The target is a protein from Clostridium estertheticum that contains a PD(D/E)XK endonuclease domain. Its site combines short strands with loops rich in polar and charged residues.

Target sequence: MIGEHYVLCELLRNEFQAYIANGSTQEGWDIIVILKSKVLKLQVKTAQWIDKGTTAINGKFSEDNYDFLVIVLINFCSEKYTTFIISKNELEMKNEKYSRGLINMKNNKVLYTNKTITLNNLKDNSTKKLFCNLFQNKWGKFK

The starting design, a 63-residue minibinder, is: SRYTEEQLDAAVGPADYGAEMLRRLDEDDDELFDYYSALHDKYHRIAFILQEAIRRQKAEAAQ

Structures and binding changes alike come from computation, with nothing measured at the bench. Each mutant is built from and compared with the current lead, initially the starting design.

As far as predicted binding goes, F33H with E52D is strongly detrimental. The binder's Phe33 lies against target Lys115, and its Glu52 hydrogen-bonds to target Asn75. Histidine is more polar and aspartate shorter, so either contact could suffer, but the mutant has no reliable pose to inspect.

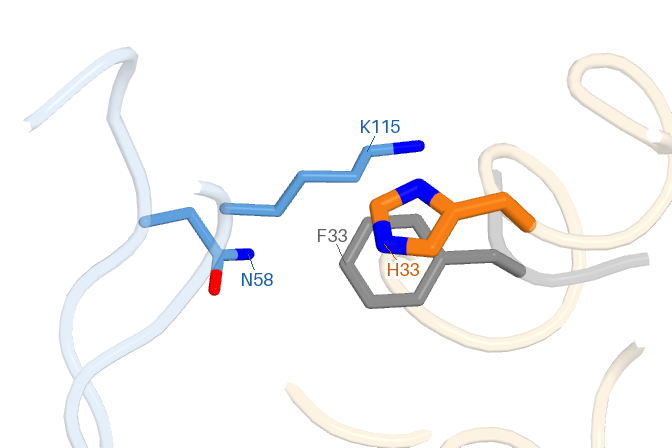
F33H overlaid on the lead's pose near target Asn58 and Lys115, with old side chains gray, new ones orange and target residues blue. Dashes in these pictures mark polar contacts in a single prediction; the text counts only contacts that most of the models share.

What D9Y and F48S produce is much weaker predicted binding, with no dependable placement. Tyrosine cannot keep the salt bridge from binder Asp9 to target Lys52, and serine removes the ring that rests on target Gln48, Ile50 and Asn75.

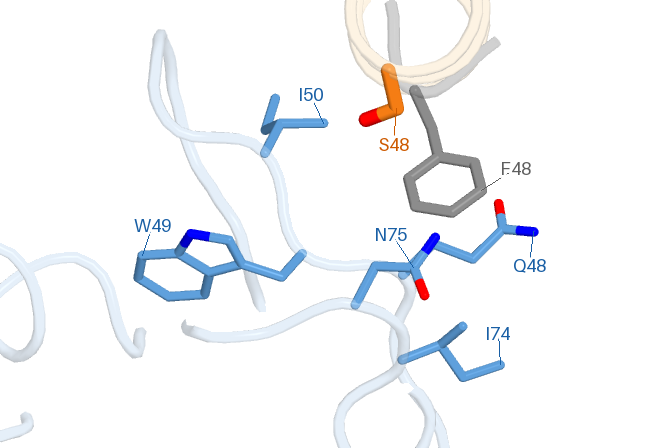
F48S overlaid on the lead's pose, with target Gln48, Ile50 and Asn75.

Engineered into the current lead, D30V and E52K greatly loosen modelled binding and leave the pose uncertain. Valine lacks the charge that pairs binder Asp30 with target Lys115, while lysine puts a hydrogen-bond donor in place of the acceptor facing target Asn75.

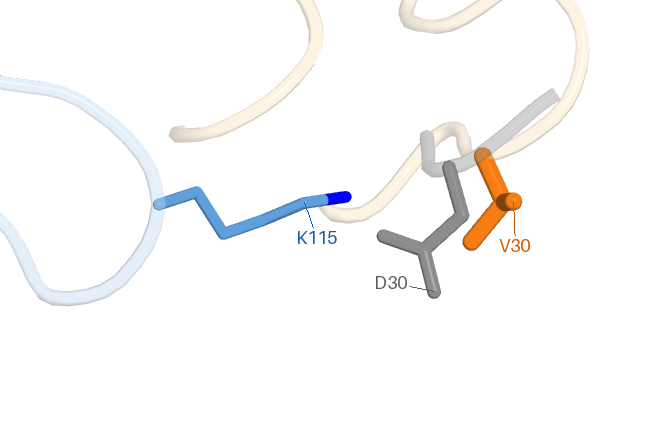
D30V overlaid on the lead's pose, beside target Lys115.

Once D16I and A19Y are made, the binder is expected to grip far more loosely. Isoleucine cannot supply binder Asp16's side-chain hydrogen bond to target Thr54, and tyrosine may crowd a spot where alanine just brushes that threonine. No trustworthy pose emerges.

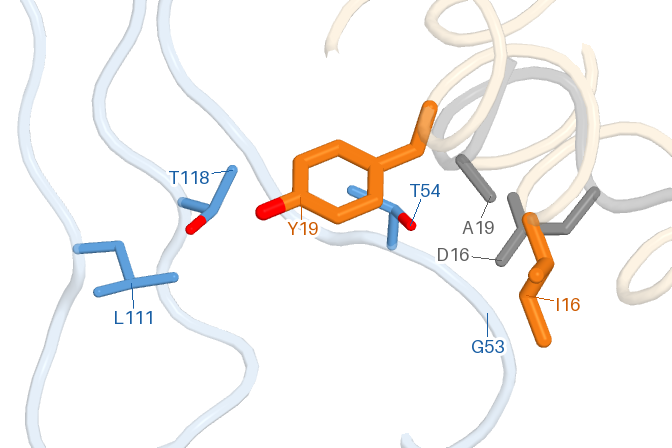
A19Y and D16I overlaid on the lead's pose, near target Gly53 and Thr54.

According to the structural model, L8Q with E52N sharply decreases binding, leaving no clear pose. Glutamine makes the binder's nonpolar contact with target Lys52 polar, and asparagine may fall short of target Asn75. Every replacement of binder Glu52 so far has fared badly, though always alongside another mutation.

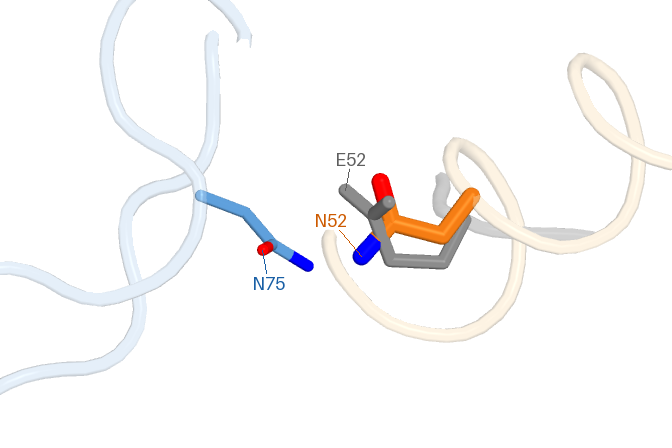
E52N overlaid on the lead's pose, facing target Asn75.

For predicted binding, G18Q with F48S is detrimental. Binder Gly18 only grazes target Thr54, and glutamine finds no lasting partner. Ser48 keeps the contact with target Gln48 but loses Ile50 and Asn75. The binder shifts, giving up its hold on target Thr113 and Thr118 and bringing Phe33 against target Asn58 and Gly59. A pose can therefore survive F48S, although serine covers less surface.

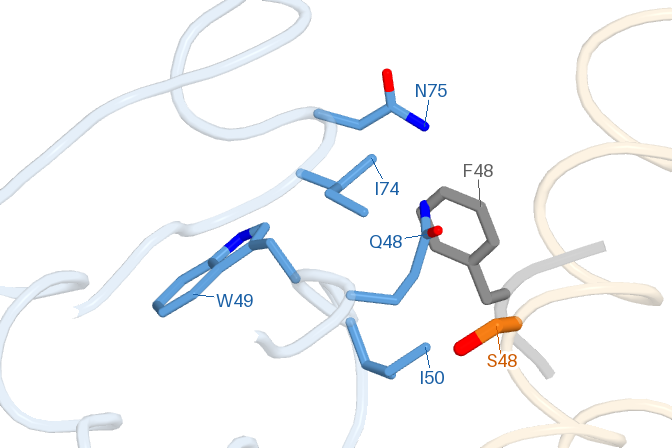
F48S with target Gln48, Ile50 and Asn75.

D16E and H44Y yield far weaker computed binding and no settled pose. Glutamate keeps the charge but may overshoot target Thr54. Tyrosine may be too large for the place where binder His44 fits against target Ile50 and Thr55 and hydrogen-bonds to the Gln48 backbone.

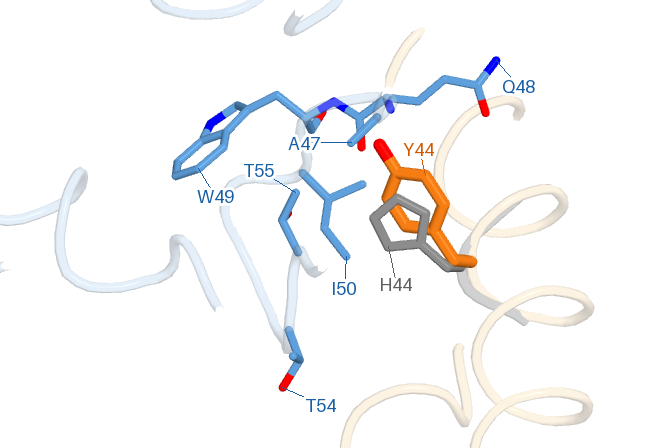
H44Y overlaid on the lead's pose, among target Gln48, Ile50 and Thr55.

Introduced into the current lead, L25G and H40Y greatly tighten predicted binding. Binder His40 hydrogen-bonds to the backbone of target Thr54; Tyr40 keeps such a bond, adds one to the Ala56 backbone and lies against that alanine. The longer ring and its hydroxyl plausibly suit this exposed strand. Gly25, in the binder's loop, gives up leucine's contacts with target Thr113 and Lys115, and binder Ser37 loses its bond to target Asn58. Neither mutation is tested alone, and both carry forward in the new lead.

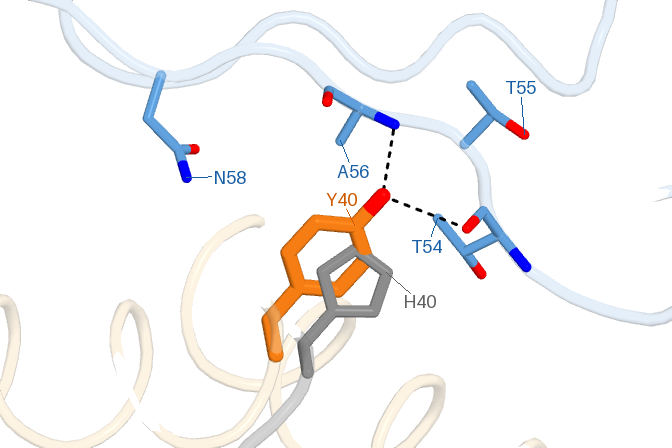
H40Y beside target Thr54, Thr55 and Ala56.

With F33Y and H44M in place, the modelled grip is much looser. Binder Tyr33 stays against target Lys115 and gains a hydrogen bond to the Gly59 backbone. Met44 still touches target Ile50, but loses Thr55 and histidine's bonds to the Gln48 and Thr54 backbone. Binder Phe48 also leaves Ile50. These losses probably outweigh the gain, since methionine has no equivalent of histidine's ring nitrogens.

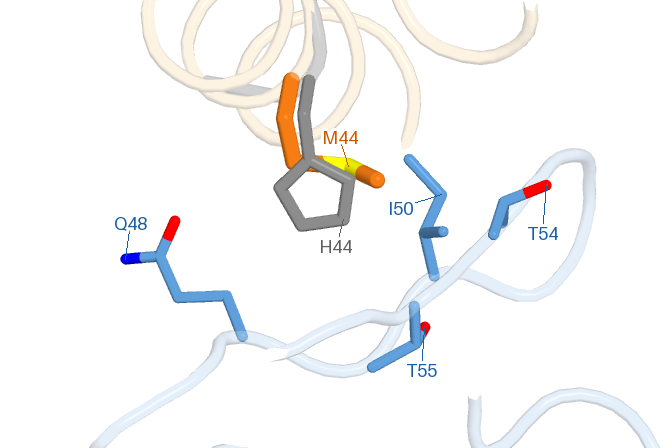
H44M among target Gln48, Ile50, Thr54 and Thr55.

In the structural model, A19L with R55K increases binding. Binder Ala19 by now rests on target Thr54, and leucine extends that contact to Ala56, suggesting room for a larger aliphatic group. Binder Lys55 preserves arginine's salt bridge with target Asp51. Elsewhere, binder Leu22 meets target Asn58 and binder Asp30 pairs with target Lys60. The credit cannot be divided, and this mutant becomes the current lead.

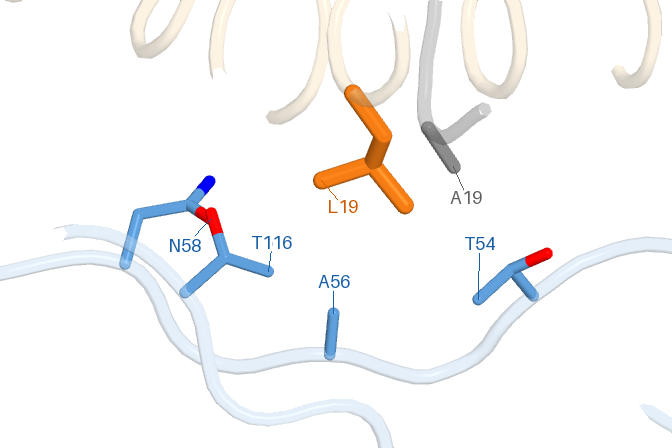
A19L beside target Thr54 and Ala56.

Where predicted binding is concerned, A47W with F48V is highly detrimental, and no credible pose remains. Binder Ala47 sits at the edge of target Ile50, where tryptophan may not fit. Valine probably cannot span target Gln48 and Asn75 as phenylalanine does.

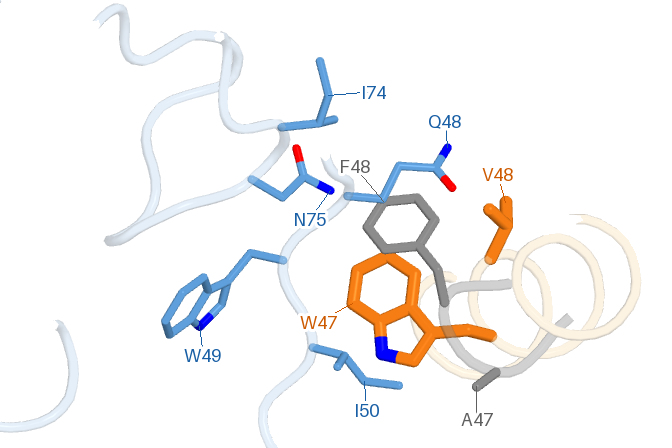
F48V and A47W overlaid on the lead's pose, near target Gln48, Ile50 and Asn75.

The result of E27A and F48L is much weaker modelled binding, without a reliable pose. Glu27, in the binder's loop, lies along target Lys115 and makes a backbone hydrogen bond to it. Alanine could keep that bond but offers little side chain. Leu48 remains hydrophobic but lacks a flat aromatic face for target Gln48 and Asn75.

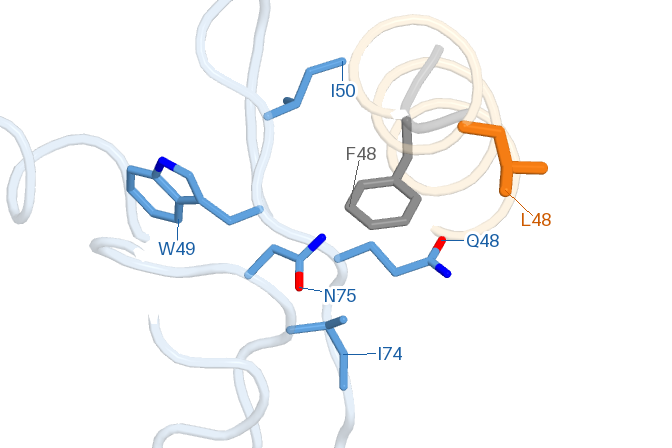
F48L overlaid on the lead's pose, with target Gln48 and Asn75.

Built into the current lead, F48L and Q51I severely loosen computed binding and leave the placement unresolved. Besides losing the ring again, the binder loses the Gln51 amide that hydrogen-bonds to the backbone of target Trp49 and Asp51. Isoleucine could at best keep the contact with target Ile50.

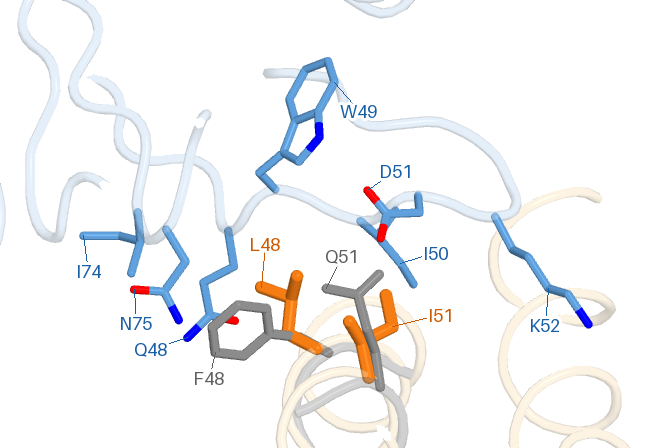
F48L and Q51I overlaid on the lead's pose, along target Gln48 to Lys52.

Once L22F and S37P are made, the predicted grip is far looser and the pose indeterminate. Phenylalanine may crowd target Asn58, on which binder Leu22 rests. Ser37 hardly reaches that residue, but proline could disrupt the binder's second helix.

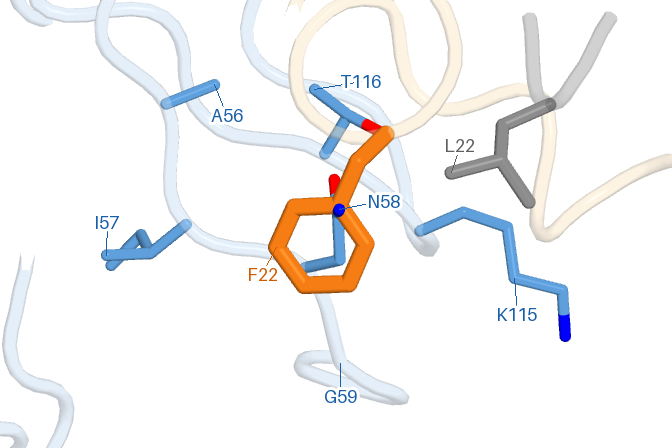
L22F overlaid on the lead's pose, near target Asn58 and Lys115.

The model indicates that V12L with Q51K greatly decreases binding, and offers no firm pose. Leucine enlarges the binder side chain pressed against target Lys52. Lysine at binder position 51 can donate hydrogen bonds but, unlike glutamine, cannot accept them, which may spoil the fit to the target backbone.

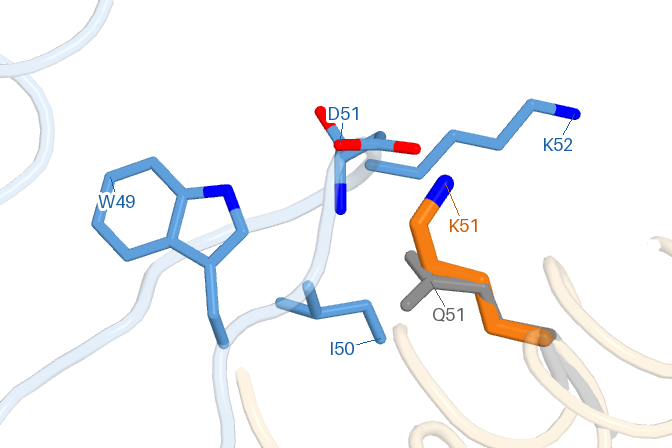
Q51K overlaid on the lead's pose, beside target Trp49, Ile50 and Asp51.

As far as modelled binding goes, R23Y with R45M is strongly detrimental. Both binder arginines are peripheral, Arg23 skimming target Thr54, Thr116 and Thr118, and Arg45 skimming Gln48. The mutant docks differently, with Tyr23 bonded to the backbone of target Met105, and Met45 against target Leu102, Asn121 and Phe131. The old contacts are too slight to explain this move.

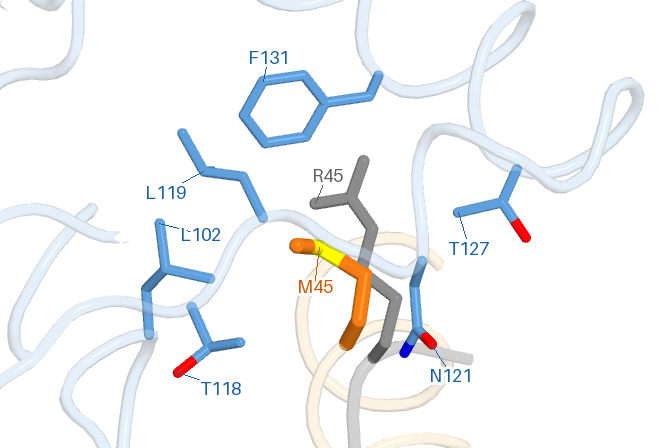
R45M near target Leu102, Asn121 and Phe131, with the old binder overlaid on the new pose.

What D16E and Y40K bring is far weaker predicted binding and no convincing pose. Glutamate may again misplace the carboxylate with which binder Asp16 holds target Thr54. Flexible lysine replaces the ring and hydroxyl that engage target Thr54 and Ala56.

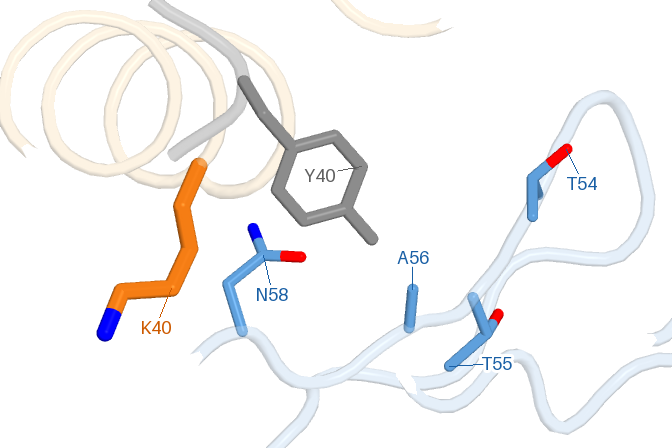
Y40K overlaid on the lead's pose, beside target Thr54 and Ala56.

Added to the current lead, E27L and F48L are expected to loosen binding greatly, and the pose is again uncertain. Binder Leu27 offers bulk but no negative charge beside target Lys115. F48L fares badly with each of its partners, which implicates the missing ring without isolating it.

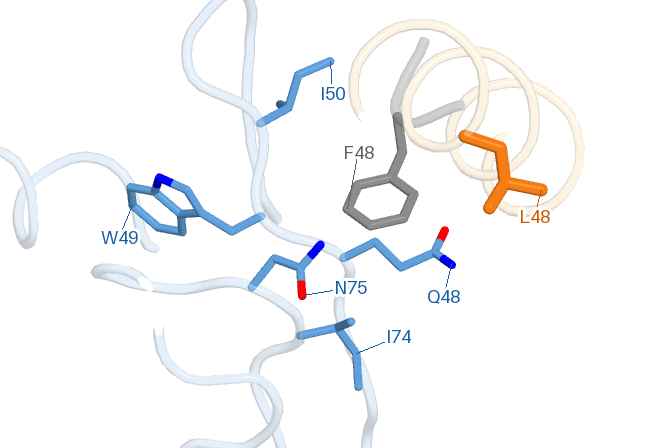
F48L overlaid on the lead's pose, facing target Gln48 and Asn75.

The best design carries L25G, H40Y, A19L and R55K. It is predicted to bind far better than the starting design, with a confidently modelled interface.

Its sequence is: SRYTEEQLDAAVGPADYGLEMLRRGDEDDDELFDYYSALYDKYHRIAFILQEAIKRQKAEAAQ

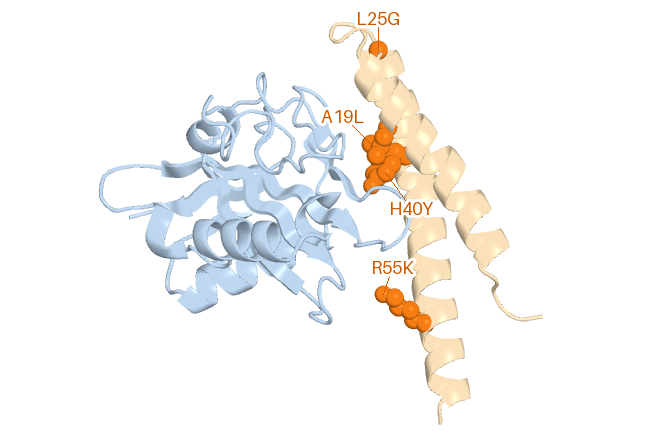
The final complex, with the target pale blue, the binder pale orange and the mutated side chains as orange spheres.

The predictions favor a binder that hydrogen-bonds to the target's backbone between Gln48 and Ala56, using tyrosine at binder position 40, histidine at 44, glutamine at 51 and aspartate at 16. Around these, they favor leucines at 19 and 22 against target Thr54, Ala56 and Asn58, and phenylalanines at 33, by target Lys115, and 48, by target Gln48 and Asn75. Binder Glu27 holds target Lys115, and binder Glu52 holds Asn75.

Complementary charges complete the interface: binder Glu5 and Asp9 meet target Lys52, which Leu8 and Val12 also flank, binder Asp30 meets target Lys60, and binder Lys55 meets target Asp51. Because the mutations come in pairs, each preference is an inference, but the predictions argue against shrinking Phe48, replacing the backbone-binding side chains, shortening or reversing the charge of Glu52, or placing proline in the second helix.